The binder covered a largely helical face of a bacterial R3H domain-containing protein. Leucines, alanines, a valine and an isoleucine made most of this surface hydrophobic, with a tyrosine, a serine and a few charged side chains offering polar partners.

Target sequence: MEENRIQELEREADIAADYLEALLDIADLDGDIELDVEGDRALVAIEGGELSSLVGEDGAVLEALQDLSRLAVQRETGERSRLMLDVAGHRATKKAALTKVGTEAAKKALSSKKPIKMDPMNAFERKVIHDAVGAAGASSESEGEEPNRYIVVLPHP

Starting sequence of the 93-residue minibinder: GFIKEVIDEFKKELKKAKNGKEYVSLILIYLLTKLKEGGEEEYKDLDEEEYEKKMDKLNEVRLQMIEDLLKALAKDDIDGIFKILDETIKENQ

Predicted structure:
């Protein structure tokens, strides 16, 4: 990874962090912001005790916060941002839950020797399910079109 | 159009809010999510160049309005919040 690209991503994280600090102050929330770079993305995480209002039902507020952070970055840099935001470990918790669901679906497909069709989900969620199914010894495919795109878990490797 | 529809719905929900956390959550949900979705649907049939131009302009409106609303909220200026929303409708309708 080139040093200029890492510096650009670090700048994205810094811009987002400054904006989020101001938002935390306005909302009277006590959070610590952690910054990182992974792959071709800036990563920003807000940790603290009483941050559930920044996650919202099914992560709806978190998704809006991520969009806001990306807009704030784009305004400063002139370039679209692929920054990822997490709050209070919501994405990690959701990833763990989806991994469990994918593992269970793989076990059911293998034991029944029949495919398992799952409810529609977004691309990130499908990636987590695909990975979990593969780790459990089955295979999977995505079918359909957004927003109704879903996974079929297959009863073989 | 869609901006007025989203802002009018937002104003109804905003009158129910009881504290700063609820105001912030509503601003984020309506200004970031609902306006973006509205623009994506409104502009979906434009060619790529015009679509991006329209969405860039919408994004500038979204960010400016959010900044103005958060500044008003920080000063506990609830009447100012509604004034900003009304001015945004006029400037973009």
């Amino acid at each position: 990874m080139e040093e200029n690209r890492i510096q650009e991503l670090e700048r994205e994280a810094d811009i987002a962090a400054d904006y989020l600090e101001a938002l935390l102050d306005i909302a009277d929330l006590d959070g610590d912001i952690e910054l990182d770079v992974e792959g071709d993305r800036a990563l920003v995480a807000i940790e603290g005790g009483e941050l559930s209002s920044l996650v919202g039902e099914d992560g709806a507020v978190l998704e809006a916060l991520q969009d806001l952070s990306r807009l704030a970055v784009q305004r400063e840099t002139g370039e679209r941002s692929r920054l990822m935001l997490d709050v209070a470990g919501h994405r990690a918790t959701k990833k763990a839950a989806l991994t469990k669901v994918g593992t269970e679906a793989a076990k059911k497909a293998l034991s029944s020797k029949k495919p398992i069709k799952m409810d529609p989900m977004n691309a990130f969620e499908r990636k987590v399910i695909h990975d979990a199914v593969g780790a459990a010894g089955a295979s999977s495919e995505s079918e359909g079109e957004e927003p109704n795109r879903y996974i079929v878990v297959l009863p073989h490797p | 159009g869609f901006i007025k529809e989203v802002i009018d719905e937002f104003k109804k929900e905003l009158k129910k809010a009881k504290n700063g956390k609820e105001y912030v959550s509503l601003i984020l949900i309506y200004l970031l999510t609902k306006l973006k979705e509205g623009g994506e649907e409104e502009y979906k049939d434009l060619d790529e160049e015009e679509y991006e131009k329209k969405m860039d302009k919408l994004n500038e409106v979204r960010l400016q309005m959010i900044e103005d609303l958060l500044k008003a909220l920080a000063k506990d200026d609830i009447d100012g919040i509604f004034k900003i929303l009304d001015e945004t409708i006029k400037e973009n309708q």

All structures and binding effects described here were computed, not measured.

The binder engaged through its second and third helices. At the start, Val24, Leu28, Ile29 and Leu32 of helix 2 lay against target residues including Leu23, Val61, Leu65 and Leu68. Helix 3 ran across target Leu71, Arg75 and Leu68 to Ile26. Each variant was made from, and compared with, the best design up to that point, called the baseline.

## Variant 1: Gly20→Lys

Gly20→Lys added a side chain in binder helix 2, where the glycine had made no lasting contact with the target. The variant ranked better and became the baseline. Lys20 only grazed target Ile26, and binder Val24 lost its contact with target Leu23, so the contacts did not explain the gain. Lysine may have steadied the helix or suited the nearby negative charge of target Asp28.

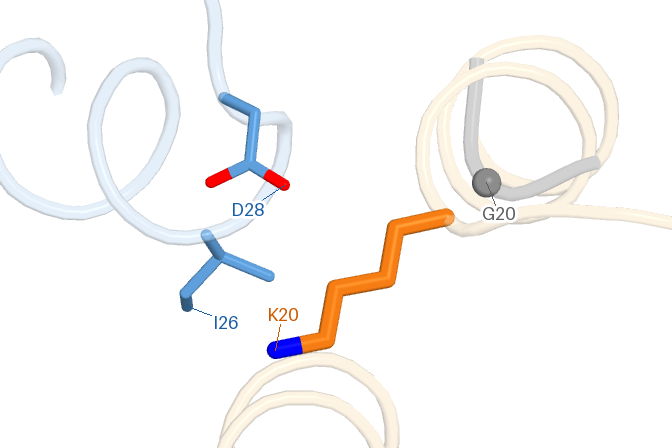
Gly20→Lys near target Ile26 and Asp28, with the old residue in gray, the new side chain in orange and target residues in blue. Here and below, any dashes link polar atoms that lie close in one sampled model; only those that persist from model to model count as bonds in the text.

## Variant 2: Glu67→Tyr

In binder helix 3, Glu67→Tyr replaced a carboxylate that formed a salt bridge with target Arg75. The result was a predicted loss, and the glutamate stayed. Tyr67 merely brushed target Ile26. Binder Glu60 picked up a salt bridge to the arginine, but that apparently could not make up for removing the charge at position 67.

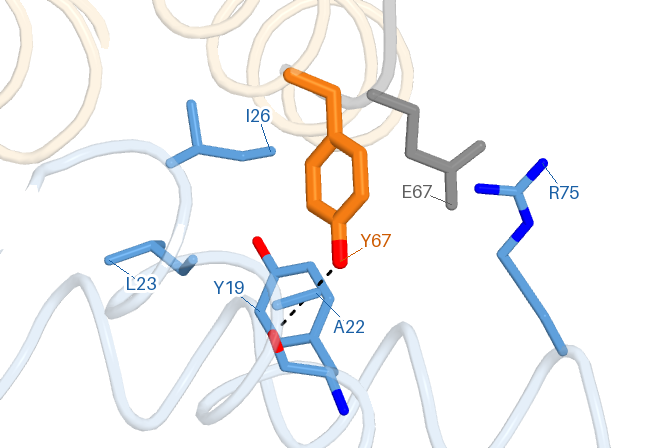
Glu67→Tyr with target Tyr19, Leu23, Ile26 and Arg75.

## Variant 3: Leu28→Lys + Leu73→Val

Leu28→Lys + Leu73→Val altered both interface helices. In the baseline, binder Leu28 rested on target Val61, while binder Leu73 had no consistent partner. This variant ranked far worse and was dropped. It could not be placed reliably on the target. Burying a lysine's charge against a hydrophobic surface was the likely trouble, although the pair did not separate the two mutations.

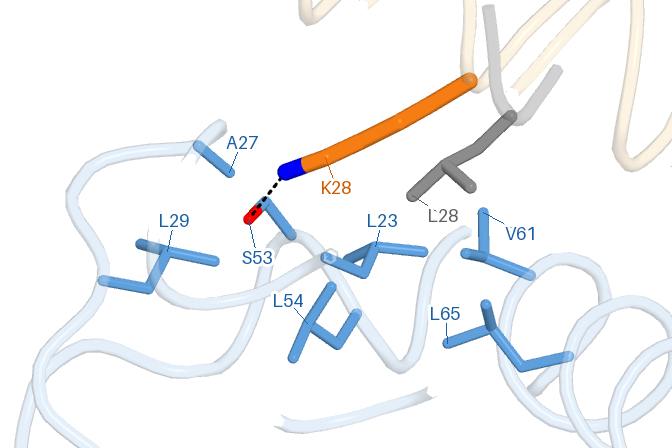
Leu28→Lys among target Leu23, Leu54, Val61 and Leu65.

## Variant 4: Thr33→Phe + Ala74→Tyr

Thr33→Phe + Ala74→Tyr put an aromatic ring on each interface helix. Binder Thr33 had skimmed target Ala60, Val61 and Ala64, and binder Ala74 had sat against target Ile26. The pair ranked lower and was not kept. Phe33 found no stable contact, and Tyr74 reached only the partner that alanine already had. Helix 2 gained contacts elsewhere, so the loss had no clear structural explanation.

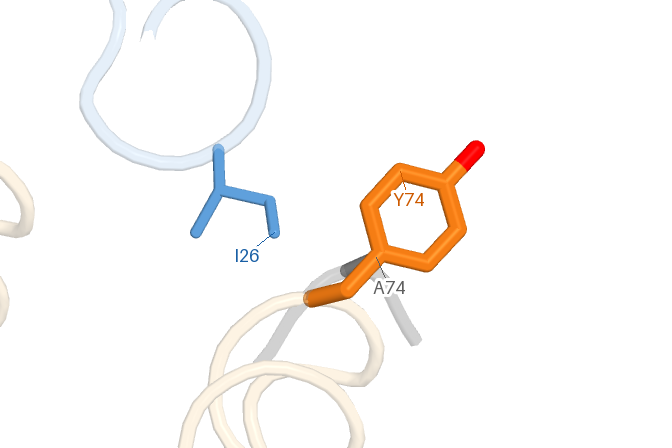
Ala74→Tyr beside target Ile26.

## Variant 5: Leu28→Met

Leu28→Met exchanged the binder leucine on target Val61 for a longer, more flexible hydrophobic residue. It made a poorer predicted binder, leaving the baseline unchanged. Met28 reached target Leu23 and Leu54 instead. Helix 3 gained contacts with target Ala72 and Arg75, while binder Asn59 lost target Leu71. The longer side chain may have shifted how both helices were seated.

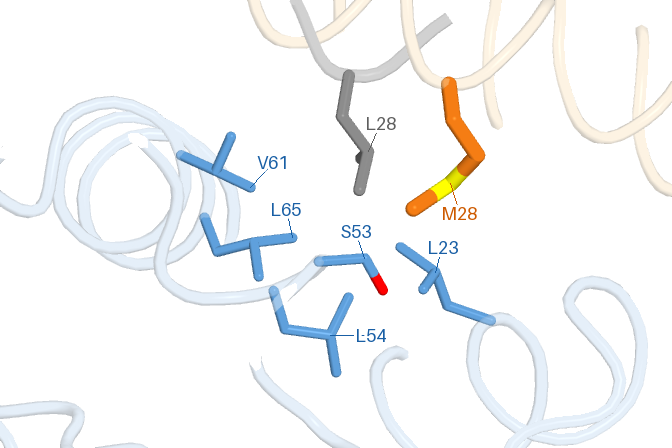
Leu28→Met with target Leu23, Leu54, Val61 and Leu65.

## Variant 6: Lys20→Ile

Lys20→Ile placed a branched hydrocarbon where the binder's lysine had lightly touched target Ile26. The variant ranked worse, so lysine was retained. Ile20 did pack against that isoleucine, and binder Leu28 gained target Leu23, but the extra contact did not pay. Isoleucine, like the original glycine, lacks a positive charge and is less inclined to form a helix than lysine, and either property could have mattered.

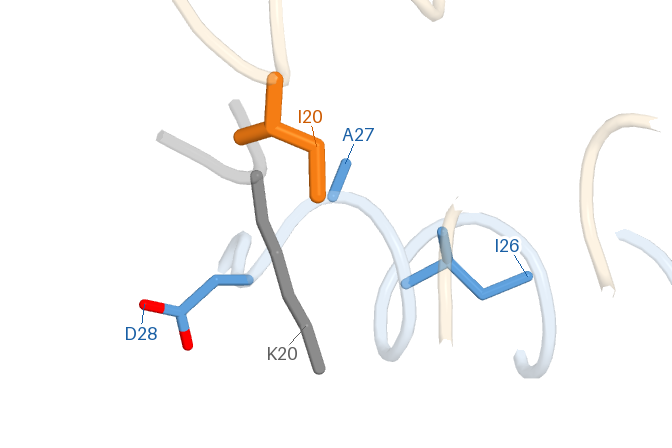
Lys20→Ile near target Ile26, Ala27 and Asp28.

## Variant 7: Ile66→Ala

Ile66→Ala cut back a helix 3 side chain that leaned on target Leu68. The ranking hardly moved, and the mutation was not adopted. Ala66 still reached that leucine, and binder Arg62 gained a salt bridge with target Asp67. The helix probably passed close enough to the target here for a methyl group to suffice.

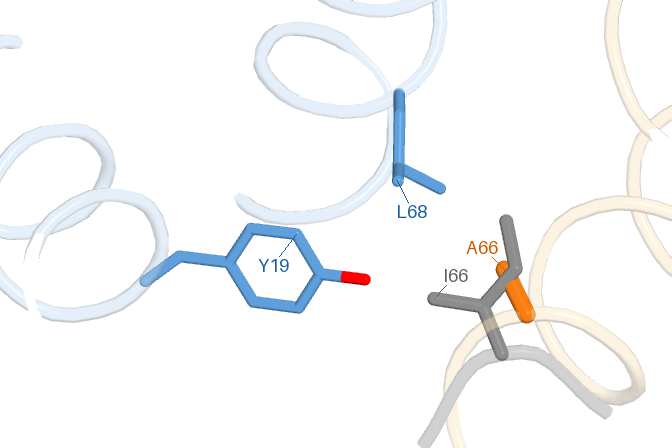
Ile66→Ala with target Tyr19 and Leu68.

## Variant 8: Leu28→Lys + Asp56→Pro

Leu28→Lys + Asp56→Pro changed the binder leucine that met target Val61 and a helix 3 aspartate in marginal contact with target Arg80. A large predicted loss followed, and the baseline stood. No dependable bound arrangement emerged. Proline could have disrupted the helix, but the same result in both Lys28 variants pointed toward the buried charge, without isolating it.

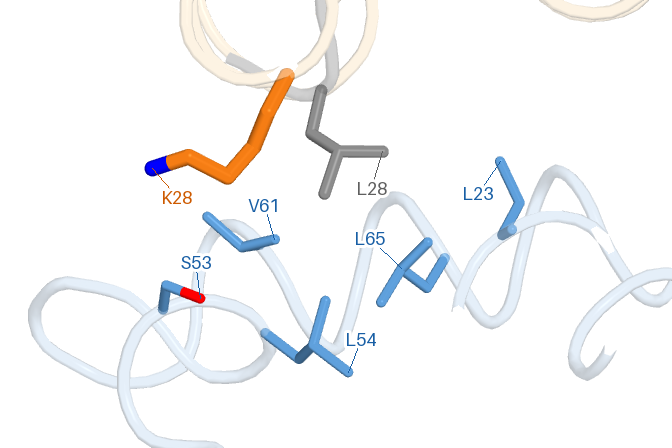
Leu28→Lys with target Leu23, Ser53, Leu54, Val61 and Leu65.

## Variant 9: Glu67→Asp

Glu67→Asp shortened the binder's salt-bridge partner for target Arg75 by one methylene. This variant ranked higher and was carried forward. Binder Asp67 kept the salt bridge and added a hydrogen bond to target Tyr19. On helix 2, Lys20 and Val24 gained packing against target Ala27 and Leu23, respectively, and Ser25 hydrogen-bonded to the backbone of target Ser53. Taken with the tyrosine result, this suggested that the site favored an acid, with the shorter one better placed to serve both partners.

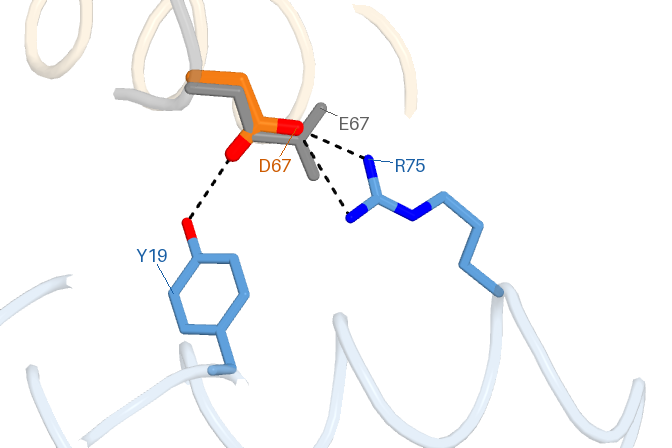
Glu67→Asp with target Tyr19 and Arg75.

## Variant 10: Leu32→Gly

Leu32→Gly removed a helix 2 side chain that covered target Ala64 and Leu68. Predicted binding was about the same, and the leucine was kept. Gly32 made only glancing contact with those residues, and binder Ile29 lost target Ala60. The leucine's packing seemed to contribute less than its appearance suggested.

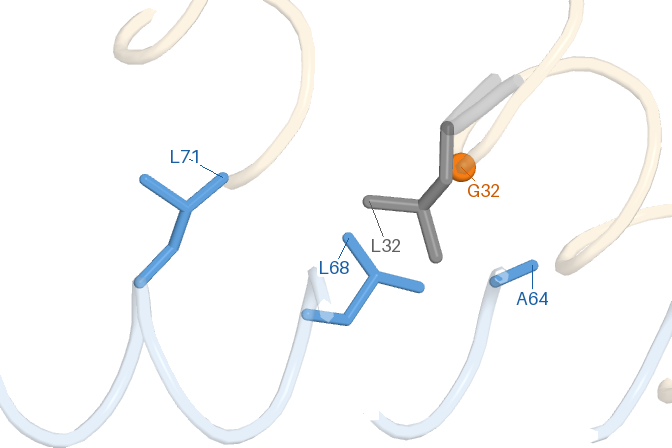
Leu32→Gly with target Ala64, Leu68 and Leu71.

## Variant 11: Leu28→Ala + Ile66→Val

Leu28→Ala + Ile66→Val trimmed a side chain on each interface helix. Binder Leu28 had contacted target Val61 and Leu65, and binder Ile66 had contacted target Leu68. Together the mutations gave a predicted gain, and both entered the baseline. Ala28 retained the Leu65 contact and Val66 the Leu68 contact, while binder Leu70 gained target Tyr19. Smaller residues may have let the helices settle more snugly on the hydrophobic face, though neither mutation could be credited alone.

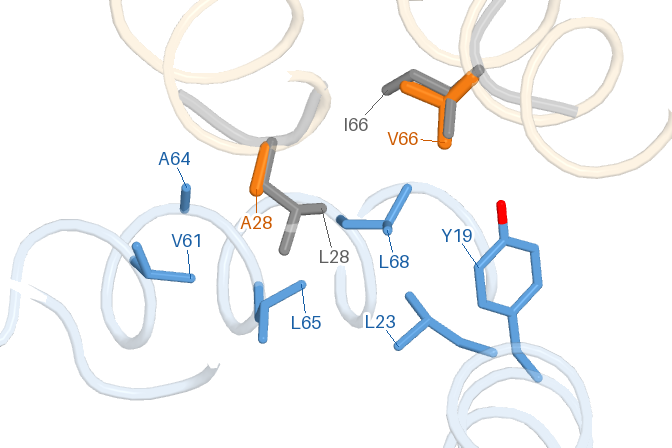
Leu28→Ala + Ile66→Val with target Tyr19, Val61, Leu65 and Leu68.

## Variant 12: Leu31→Gly

Leu31→Gly stripped a helix 2 residue that had no persistent contact with the target. The variant ranked about level with the baseline and was set aside. Gly31 was equally uninvolved, and binder Leu70 lost its contact with target Ile26. Position 31 probably had little part in recognition.

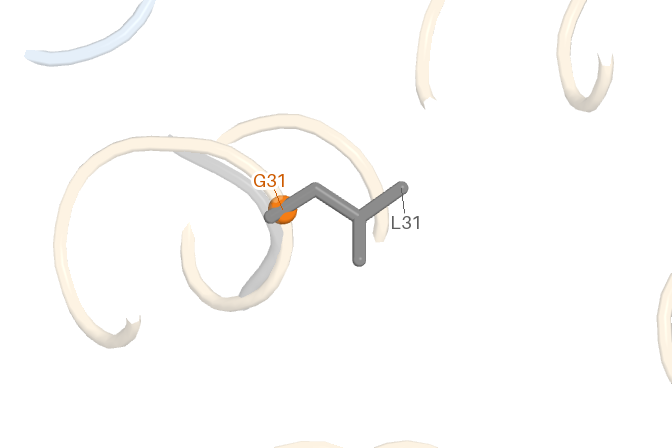
Leu31→Gly, with no target residue close enough to be drawn.

## Variant 13: Leu70→Tyr

In helix 3, Leu70→Tyr replaced a leucine lying against target Tyr19 and Ile26. The variant was a far poorer predicted binder and was discarded. Tyr70 contacted target Leu23 and Ile26 instead, and binder Lys21 lost target Ser53. The rigid ring and its hydroxyl were probably too bulky or too polar for a spot that accommodated leucine.

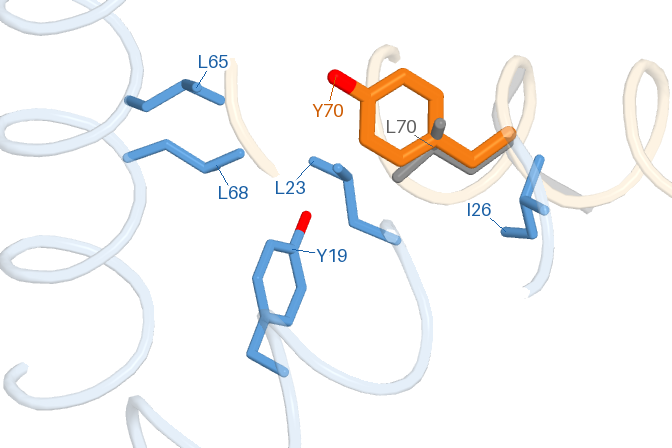
Leu70→Tyr among target Tyr19, Leu23, Ile26, Leu65 and Leu68.

## Variant 14: Lys21→Pro

Lys21→Pro changed a helix 2 residue that lay along target Leu29 and Ser53. There was no appreciable predicted gain or loss, so the baseline held. Pro21 kept only the Leu29 contact, and binder Leu70 lost target Tyr19. Proline is often tolerated near the beginning of a helix, which may explain its mild effect.

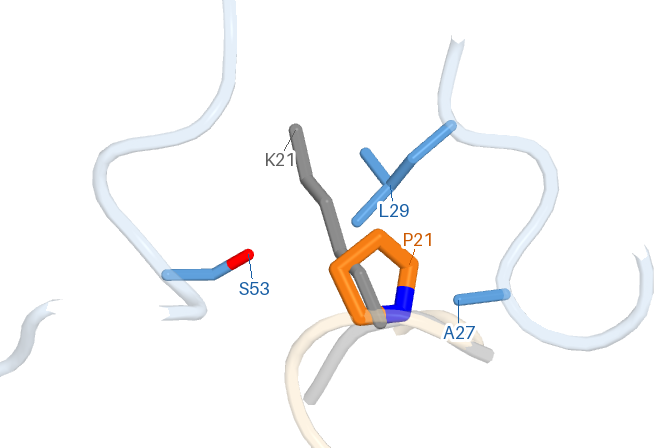
Lys21→Pro near target Ala27, Leu29 and Ser53.

## Variant 15: Val66→Phe

Val66→Phe introduced a large ring where the binder's valine met target Leu68. It ranked far lower, and valine remained. Phe66 touched target Tyr19 and Leu23 as well as Leu68, but binder Ile29 lost target Ala60 and binder Leu70 lost target Tyr19. Since alanine, valine and isoleucine had all been accommodated here, the ring probably exceeded the available space and propped the binder away.

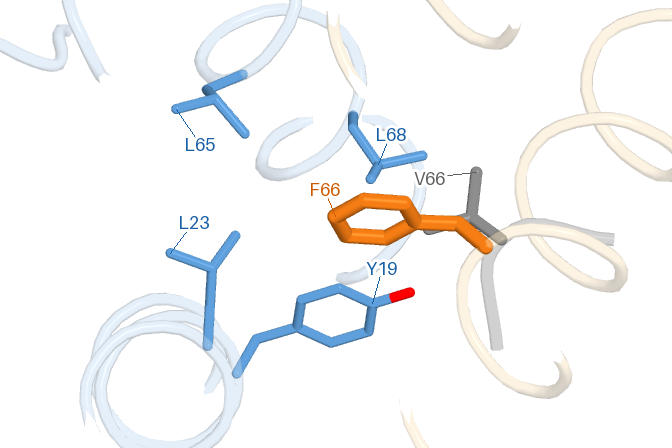
Val66→Phe with target Tyr19, Leu23, Leu65 and Leu68.

## Variant 16: Ala28→Val

Ala28→Val modestly enlarged the binder residue facing target Leu65. The ranking was essentially unchanged, and alanine was kept. Val28 contacted target Ala64 as well as Leu65. Binder Ser25 and Leu32 gained target Val61 and Asp67, respectively, while binder Leu70 lost target Tyr19. The site seemed to have room for a compact hydrophobic residue without rewarding the added volume.

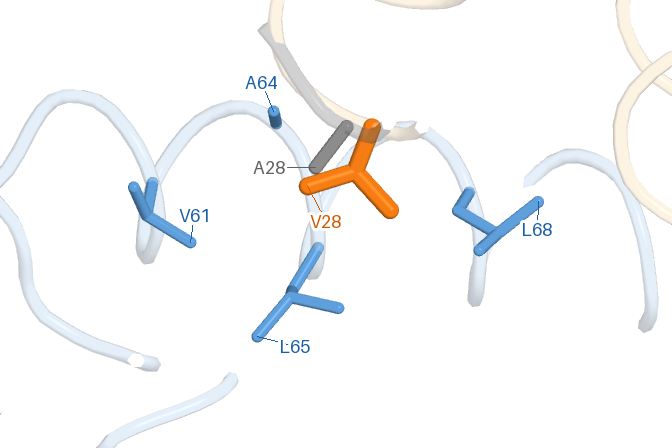
Ala28→Val with target Val61, Ala64, Leu65 and Leu68.

## Variant 17: Leu32→Gly + Phe82→Tyr

Leu32→Gly + Phe82→Tyr removed the binder leucine over target Ala64 and Leu68 and added a hydroxyl to a helix 4 residue with no regular target contact. The pair ranked about the same and was not taken up. Gly32 skimmed target Ala64, Asp67 and Leu68, and Tyr82 stayed out of the interface. Binder Lys36 gained a salt bridge with target Asp67, while binder Asp67 and Leu70 both lost target Tyr19. These changes may have offset one another, and the leucine again looked dispensable.

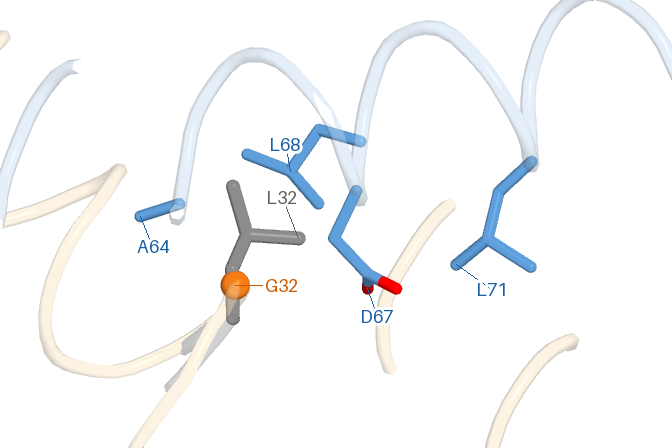
Leu32→Gly with target Ala64, Asp67, Leu68 and Leu71.

## The resulting design

Variant 11 was the best design overall and ranked far better than the start. It carried Gly20→Lys + Leu28→Ala + Ile66→Val + Glu67→Asp, and its interface was predicted with confidence.

Final sequence: GFIKEVIDEFKKELKKAKNKKEYVSLIAIYLLTKLKEGGEEEYKDLDEEEYEKKMDKLNEVRLQMVDDLLKALAKDDIDGIFKILDETIKENQ

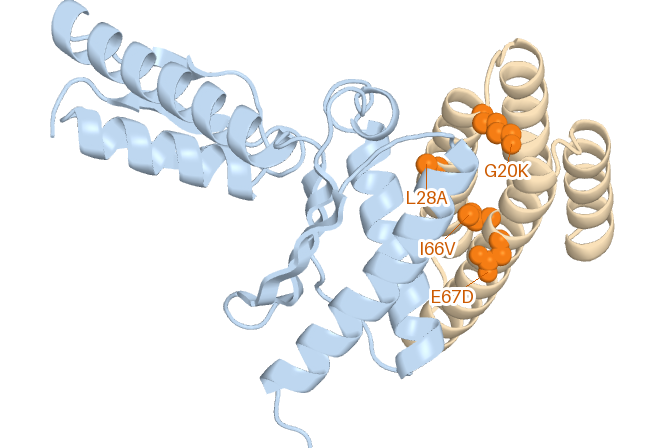
The whole final complex, with the target in pale blue, the binder in pale orange and side chains that differ from the start as orange spheres.

The predictions favored two helices presenting compact nonpolar side chains to the target's hydrophobic face. That meant alanine or valine at binder position 28, over target Leu65, and an aliphatic residue such as valine at 66, over target Leu68. Leucine suited position 70, beside target Tyr19 and Ile26. Binder Val24, Ile29, Leu63, Leu73 and Ala74 extended this packing, though none was tested alone.

Among the binder's polar positions, the predictions preferred lysine at 20 and aspartate at 67, the latter pairing with target Arg75 and Tyr19. Binder Ser25 and Arg62 added links to target Ser53 and Asp67, while positions 21, 31 and 32 tolerated the substitutions tried. The changes to avoid were those that accompanied the largest predicted losses: an aromatic ring at 66 or 70 and, judging from paired mutations, a lysine at 28.